The target is an HPP family protein from Neptuniibacter sp.

Target sequence: MPDLTSISARDIMSSHLLTVCESWSIQTLIDFFNDKKISGAPVLSKNGDIIGVVSLSDIINFDVNPSHSLNENPMSQYYLNTLEGYSPDELGLSNGNQHKNHLVSEIMTSKVIAVDIDESAAAIATEMSNNSIHRVFISNRREICGVVSSLDILKLFDNAA

Starting minibinder sequence: MSRAEIEEIARSVSPLTARIVRRLLRLYEARTGGLSPEERAESLRFLQRLILLLVDNDRRRRQ

Predicted complex (target, then binder):
């Protein structure tokens, strides 16, 4: 059994943090997701501050809801979550007519959950559970420097076998 | 939109898109029992828009 209290975010985080800019068009975001093979990223302000998170689900919801209003029906999020394993190209999102006319800031989620680089894996897992999230960002001196996923936590148990 | 109509749509698109559409239908059928009539109607409208989006995107890709 790994000792999650002795393992820190520094030990397990992905430090190649890919970020996107709030002022990018949705089309630029789609191109970036395809090129980098990712489906979600933190959003930076022009000052370099993390101000939100954007994902494939946000792009799909934009295309489904032309008024740009979120449908808070739980089934909406349930459907969208099952699509997170696909690329924008696989879902045909690269050909949307409105993507050049709208910004990442218009579709992003403004809430960001982050913990300090010296926090334990146990604290990270607790944060994931308490907030019902699968990714926690890692900060060092108020600068976001990495991300830990629930898979990263699970891999600690696989290595201990 | 009926199950038969959705299956007809699924036969007209790529295998990948068909799998996605069928999975979305299964998710809808599995979860509708606990919803109010209003919530169910909203869920169905969202699902229909999502399926039509995916089908339209599939058709554009095949040119």
């Amino acid at each position: 059994m790994p000792d999650l209290t002795s393992i820190s975010a520094r030990d397990i985080m992905s430090s190649h943090l890919l970020t996107v800019c709030e002022s990018w068009s949705i089309q630029t975001l789609i191109d970036f997701f395809n090129d980098k093979k990712i489906s979600g990223a933190p959003v930076l302000s022009k000052n370099g501050d993390i101000i939100g998170v954007v994902s494939l689900s946000d792009i799909i919801n934009f295309d489904v809801n032309p008024s740009h209003s979120l449908n808070e029906n739980p089934m909406s999020q349930y459907y969208l979550n099952t699509l997170e394993g696909y690329s924008p190209d696989e879902l045909g999102l690269s050909n949307g007519n409105q993507h050049k006319n709208h910004l990442v800031s218009e579709i992003m989620t403004s809430k960001v959950i982050a913990v300090d680089i010296d926090e334990s894996a146990a604290a990270i897992a607790t944060e994931m559970s308490n907030n019902s999230i699968h990714r926690v960002f890692i900060s060092n001196r108020r600068e976001i420097c990495g991300v830990v996923s629930s898979l990263d936590i699970l891999k600690l148990f696989d290595n201990a076998a | 939109m009926s199950r038969a109509e959705i299956e007809e749509i699924a036969r007209s698109v790529s295998p990948l898109t068909a799998r996605i559409v069928r999975r979305l239908l299964r998710l809808y059928e599995a979860r509708t029992g606990g919803l109010s009539p209003e919530e169910r109607a909203e869920s169905l409208r969202f699902l229909q828009r999502l399926i039509l989006l995916l089908v339209d995107n599939d058709r554009r890709r095949r040119q």

Every structure and binding outcome here is a computed prediction, with no affinity measurement behind it.

## Position 47

Binder residue L47, on helix 3, rests against the target's Y79. What happens when L47V shortens it?

Result: The variant is predicted to bind better and becomes the parent, the design on which further substitutions are made. V47 still reaches Y79, while binder S43 loses its packing with target M75. A smaller hydrophobic side chain seems sufficient, though the contacts do not explain the gain.

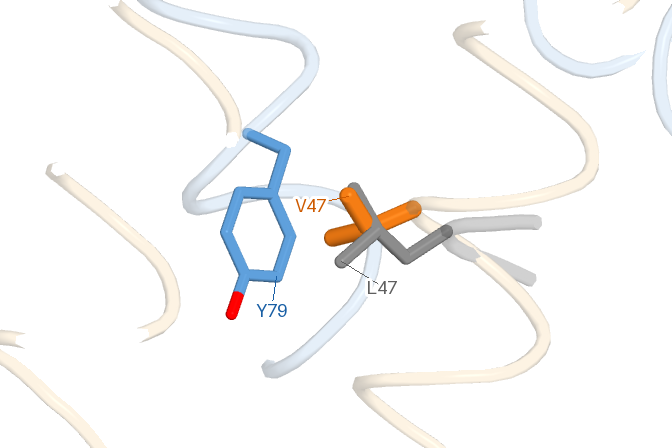
L47V beside target Y79, with the old side chain in gray, the new one in orange and target residues in blue. Only one of the repeated predictions is pictured each time, with dashes for its possible hydrogen bonds; a bond that most other predictions lack is treated as absent in the text.

## Positions 27 and 46

On binder helix 2, L27 touches target Y78, Y79 and T82; on helix 3, F46 lies against target V64, S76, Y79 and L80. How does L27V with F46P fare?

Result: The pair is computed to be strongly unfavorable, with no reliable bound structure. Proline removes a broad aromatic surface and tends to disrupt helices, so it is the likelier cause, but L27V may contribute.

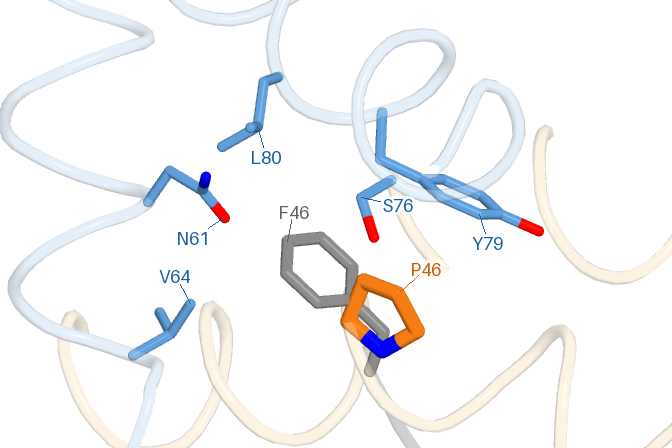
F46P laid onto the parent's pose, with target V64, S76, Y79 and L80.

## Positions 16 and 42

The binder's L16, on helix 2, meets target Y86 and E90, and its E42, on helix 3, hydrogen-bonds to target N73. What follows from L16F and E42K together?

Result: Predicted binding is far worse, and the binder cannot be placed with confidence. The ring may be too bulky, or the charge reversal may upset the polar contact; this variant cannot separate the two.

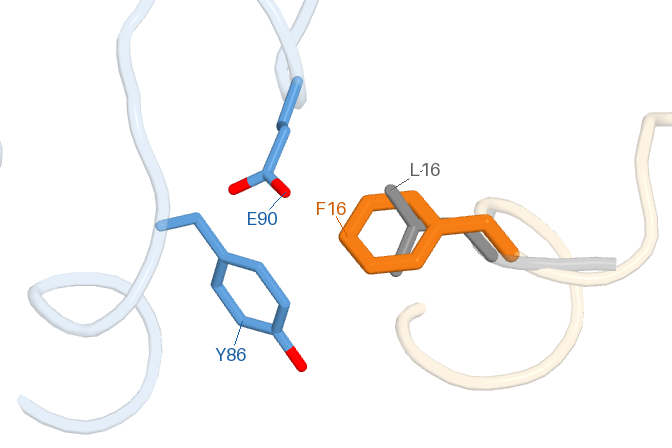
L16F overlaid on the parent's pose, near target Y86 and E90.

## Positions 46 and 54

Binder F46 covers the patch around target Y79 and L80, while L54, further along helix 3, touches target L91. What do F46H and L54M do?

Result: They are computed to be highly unfavorable, leaving the complex uncertain. Histidine is smaller and more polar than phenylalanine and may suit this largely hydrophobic patch poorly, although the flexible methionine could share the blame.

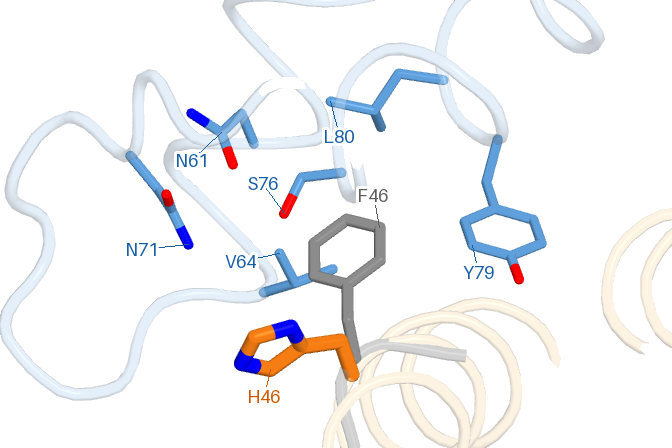
F46H set into the parent's pose, among target V64, S76, Y79 and L80.

## Position 50

In the middle of binder helix 3, L50 contacts target V64 and L83. Does L50I, a swap between isomers, make a difference?

Result: This substitution alone is predicted to make binding far worse, and no dependable pose emerges. Hydrophobicity is essentially unchanged, so shape probably matters: isoleucine branches next to the backbone and may not fit where leucine does.

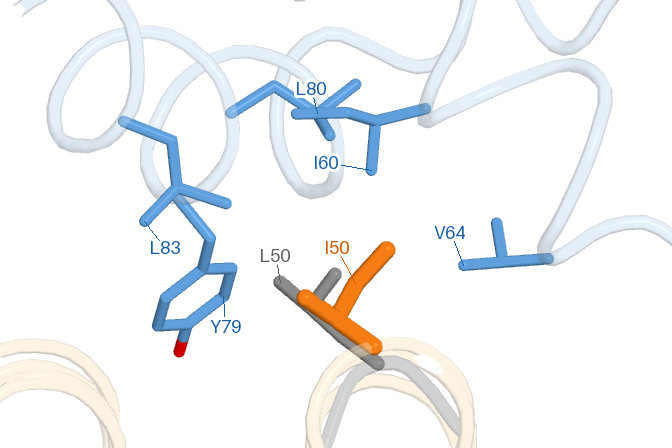
L50I laid onto the parent's pose, with target V64, L80 and L83.

## Positions 20 and 53

Binder I20, on helix 2, leans on target Y86, and L53, on helix 3, touches target D63 and V64. Where do I20R and L53F lead?

Result: The variant is predicted to bind much worse, with no trustworthy placement on the target. Putting a charge into a hydrophobic contact is a plausible cause, but the new phenylalanine cannot be cleared.

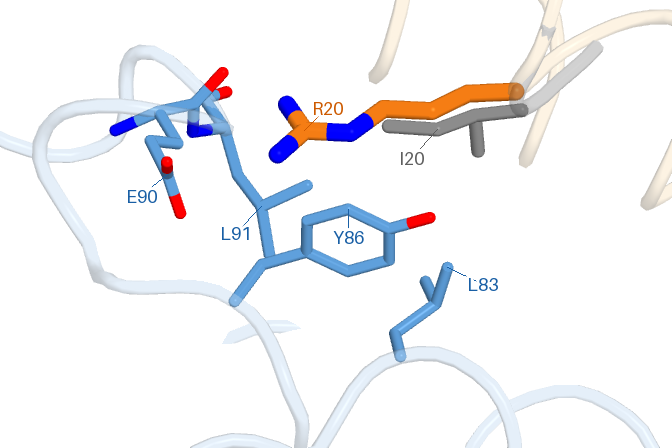
I20R overlaid on the parent's pose, near target L83, Y86, E90 and L91.

## Positions 23 and 53

R23, on binder helix 2, only grazes target T82, while L53 sits against target D63 and V64. What about R23H with L53Y?

Result: The combination is computed to be favorable, and both substitutions enter the parent. H23 remains marginal. Y53 keeps the old contacts, reaches target I60 and L93, and hydrogen-bonds to D63. Binder S43 and N57 lose hydrogen bonds to target Y79 and the G92 backbone, respectively, and L50 leaves V64. Tyrosine's ring and hydroxyl suit this mix of hydrophobic and acidic neighbors and may explain the gain, though L53Y is not tested alone.

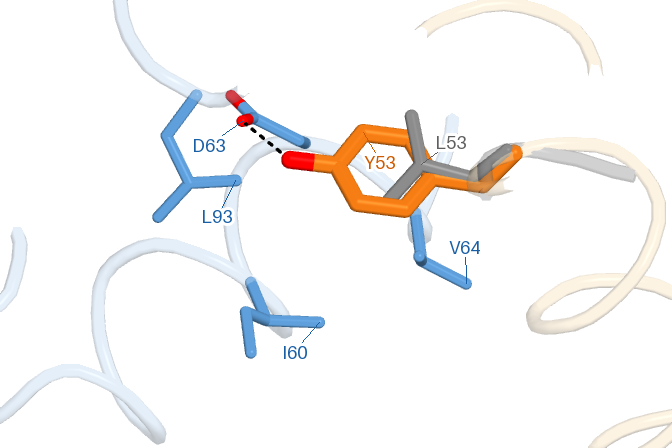
L53Y with target I60, D63, V64 and L93.

## Position 24

L24, on binder helix 2, lies against target Y79. How does L24M compare?

Result: Predicted binding is about the same, so the parent keeps leucine. M24 retains Y79 and extends to target L83. A flexible hydrophobic chain seems to fit, but the added contact brings no evident benefit.

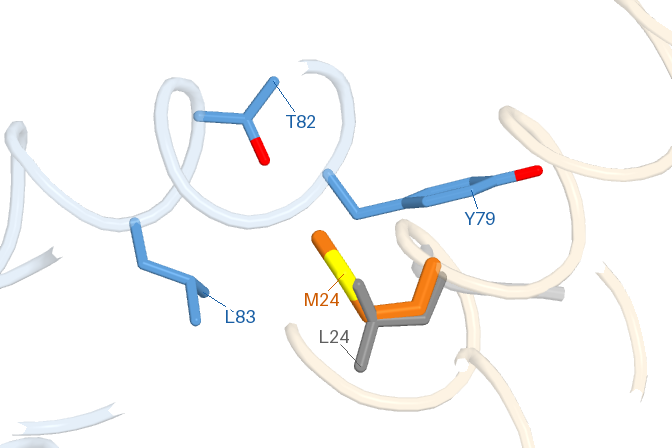
L24M with target Y79, T82 and L83.

## Positions 24 and 60

Binder L24 touches target Y79, and binder R60, near the end of helix 3, brushes target N95. What is the effect of L24Y plus R60H?

Result: The variant is predicted to bind worse. Y24 contacts target Y79 and L83 and hydrogen-bonds to T82 and the Y79 backbone, while H60 makes no lasting contact. Binder S43 regains its contacts with target M75 and Y79, but L50 loses target L83. The bulky ring may be displacing that sensitive leucine.

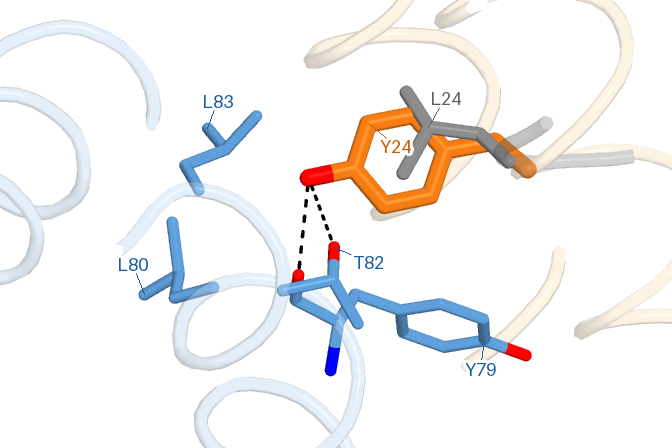
L24Y with target Y79, L80, T82 and L83.

## Position 60

What does R60H do by itself, given the binder arginine's faint contact with target N95?

Result: It is computed to be neutral and is not kept. H60 also just skims N95. This points to L24Y as the source of the previous loss, despite its new hydrogen bonds.

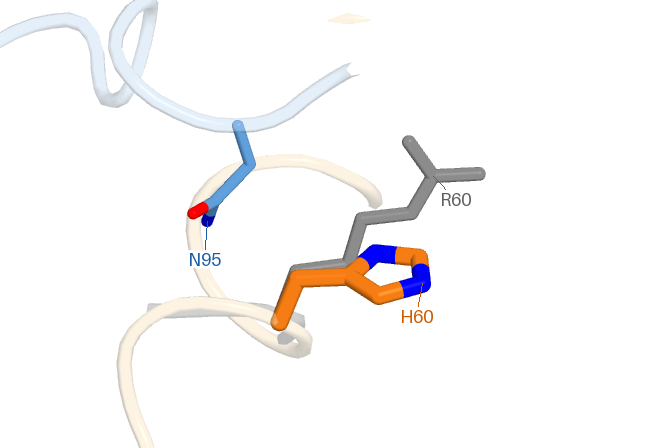
R60H beside target N95.

## Position 27

Binder L27 nestles against target Y78, Y79 and T82. How does the leucine-to-isoleucine swap play out here, as L27I?

Result: Predicted binding hardly changes, and the parent stands. I27 keeps the same partners, and binder E42 gains a contact with target N73. This site appears more forgiving of branching than position 50.

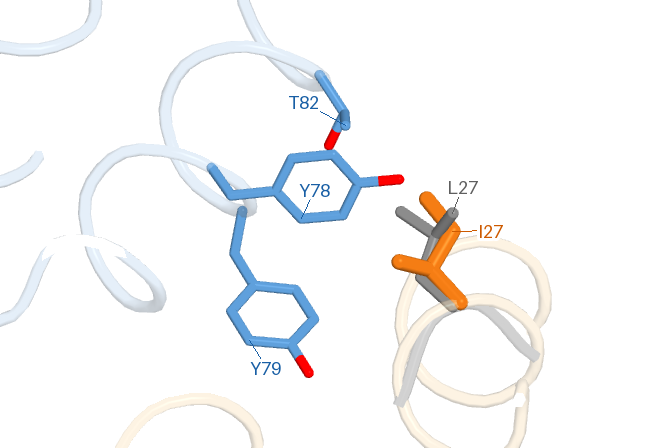
L27I with target Y78, Y79 and T82.

## Positions 50 and 61

Binder L50 rests on target L83, and R61, at the end of helix 3, hydrogen-bonds to the backbone of target D89 and E90. What comes of L50E and R61Q?

Result: Together they are computed to be very unfavorable, and the binding mode is unresolved. Burying a carboxylate among hydrophobic side chains is usually costly, making L50E the main suspect, though losing the arginine may add to it.

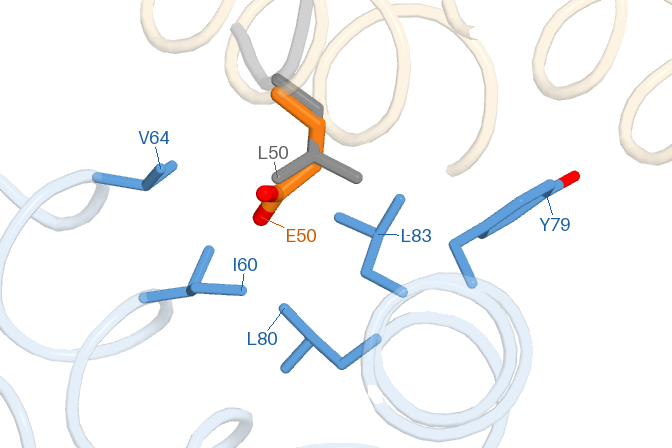
L50E set into the parent's pose, among target I60, V64, L80 and L83.

## Position 35

L35, in the binder loop between helices 2 and 3, touches target M75. Does the polar substitution L35Q matter?

Result: The variant is predicted to bind about as well as the parent, which is retained. Q35 makes only glancing contact with M75, suggesting that this loop contact contributes little.

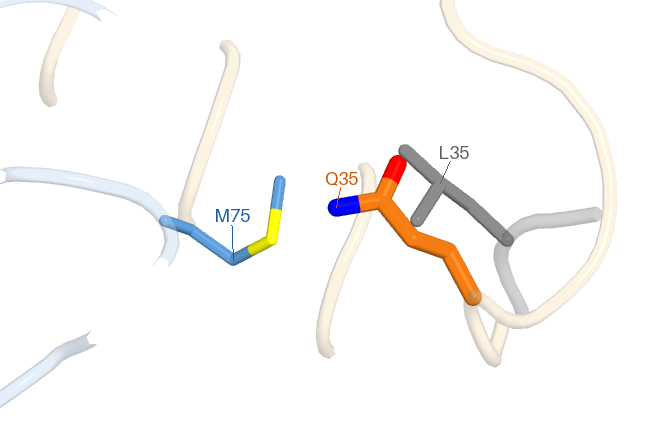
L35Q beside target M75.

## Position 43

In the current parent, S43 on helix 3 scarcely reaches target M75 and Y79. What happens with S43H?

Result: Binding is predicted to be better, and H43 is carried forward. It presses against M75 and Y79 and hydrogen-bonds to Y79, while binder F46 also gains M75. Histidine probably fills space that serine leaves open, while offering the tyrosine a polar partner.

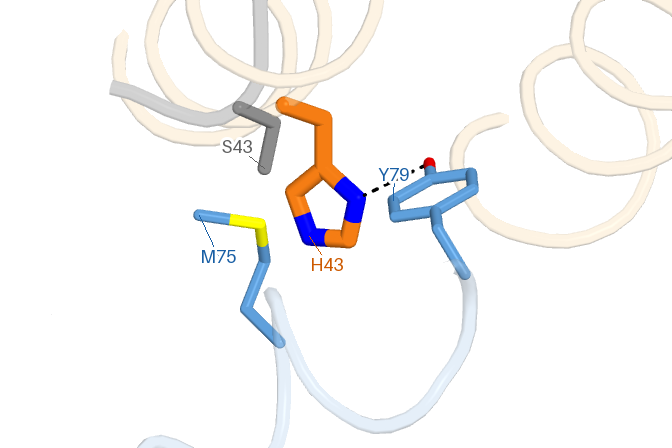
S43H with target M75 and Y79.

## Positions 43 and 50

Binder H43 now contacts target M75 and Y79, hydrogen-bonding to the latter, and L50 meets target L80 and L83. How do H43F and L50I perform?

Result: This variant is predicted to bind far worse. F43 keeps the packing without the hydrogen bond, and I50 only grazes L80 and L83. Binder E42 and F46 lose target M75, while R31 gains it and R49 hydrogen-bonds to target N65. Since L50I is damaging alone in an earlier parent, it could account for the drop, leaving the effect of H43F unknown.

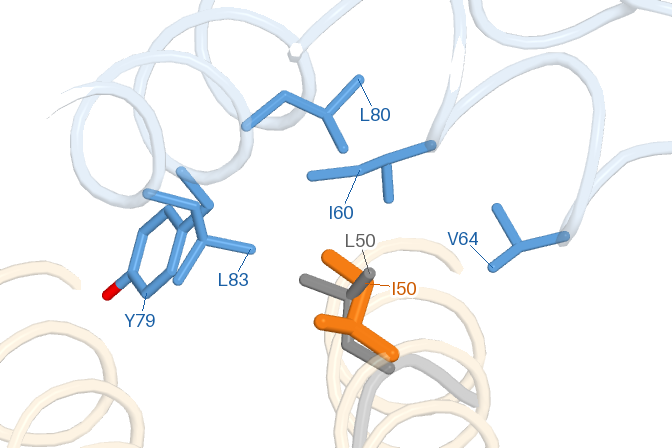
L50I with target V64, Y79, L80 and L83.

## Positions 31 and 49

R31, on binder helix 2, lies against target Y78, and R49, on helix 3, hydrogen-bonds to the backbone of target V64. What do R31A and R49K change?

Result: The pair is computed to be roughly neutral and is left behind. A31 still touches Y78, and K49 rests on V64 without the hydrogen bond. Binder H23 gains packing with target T82 and a hydrogen bond to Y86, the L27 backbone hydrogen-bonds to Y78, and L50 loses target L80. Neither arginine looks essential, though gains and losses may cancel.

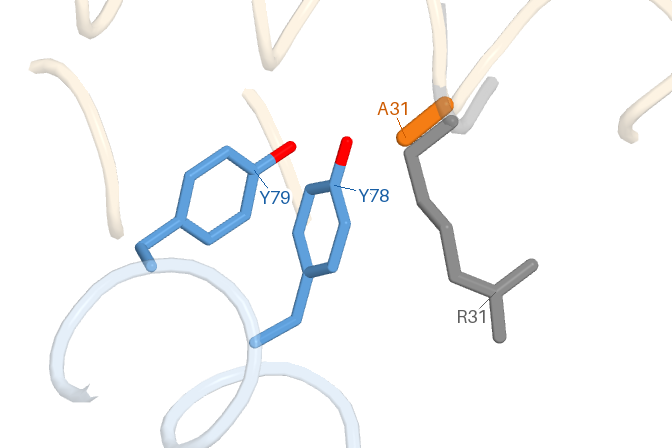
R31A with target Y78 and Y79.

## Position 46

Binder F46 now spans target L70, M75, S76, Y79 and L80. What does adding a hydroxyl through F46Y do?

Result: Predicted binding stays level, so phenylalanine remains. Y46 keeps these partners except L80. The binder's L27 backbone gains a hydrogen bond to target Y78, and R61 loses its contact with target G92. Preserving the six-membered ring is probably what matters.

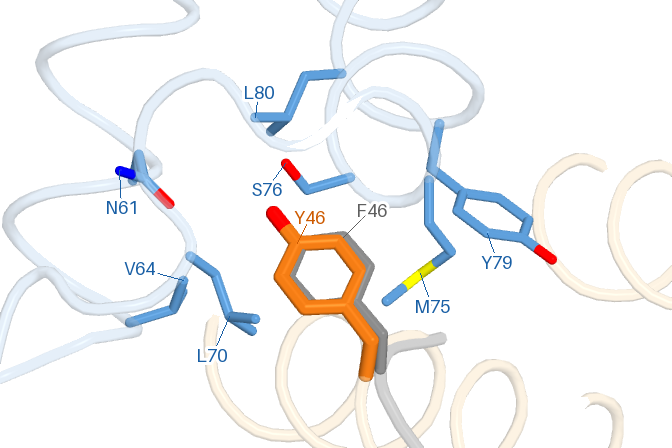
F46Y with target L70, M75, S76, Y79 and L80.

## Position 61

Binder R61 hydrogen-bonds to the backbone of target D89 and E90 and touches G92. How does R61Y fare?

Result: It is computed to make little difference and is not adopted. Y61 retains only a faint contact with D89. The arginine's hydrogen bonds therefore seem dispensable, which strengthens the suspicion that L50E drives the loss in the L50E/R61Q variant.

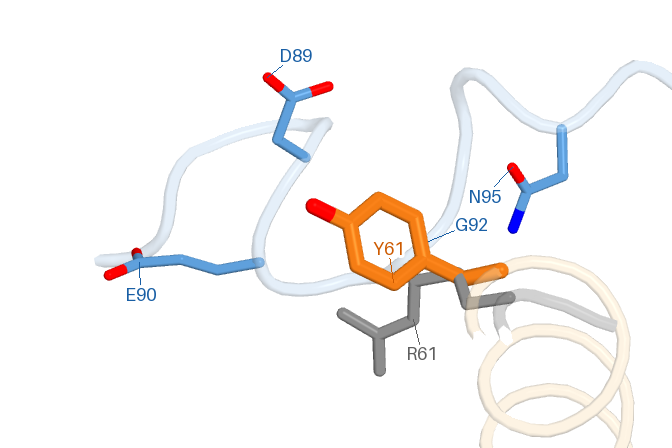
R61Y with target D89, E90, G92 and N95.

## What the predictions favor

The best design carries R23H, S43H, L47V and L53Y. It has a confidently modelled interface and is predicted to bind far better than the start.

Final sequence: MSRAEIEEIARSVSPLTARIVRHLLRLYEARTGGLSPEERAEHLRFVQRLILYLVDNDRRRRQ

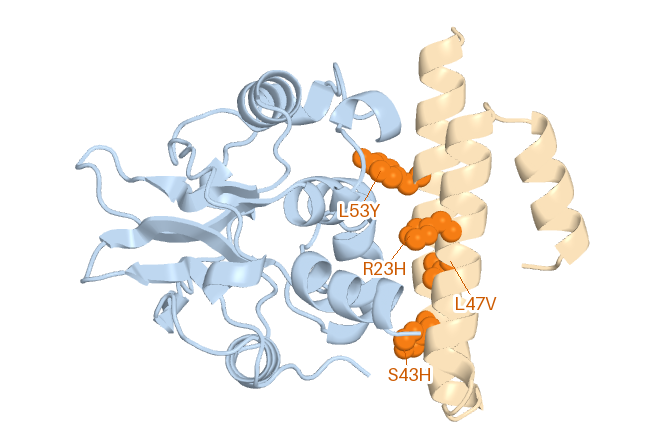
The final complex, with the target in pale blue, the binder in pale orange and side chains that differ from the start as orange spheres.

The predictions favor a hydrophobic binder face around target Y79, L80 and L83. On helix 3, that means phenylalanine or tyrosine at 46, a compact valine at 47 and leucine at 50. On helix 2, leucine or methionine suits 24, and leucine or isoleucine suits 27. Binder L16 and I20 cover target Y86 and are best left alone, though the evidence comes only from paired substitutions.

On either side of this core, the predictions favor rings that both pack and hydrogen-bond: histidine at 43 for target Y79 and, less certainly, tyrosine at 53 for target D63 and its hydrophobic neighbors. Binder positions 31, 35, 49, 60 and 61 appear tolerant.

The clearest thing to avoid is isoleucine at 50, followed by tyrosine at 24. Charges at 20 or 50 and proline or histidine at 46 are also suspect, although each appears only alongside another substitution.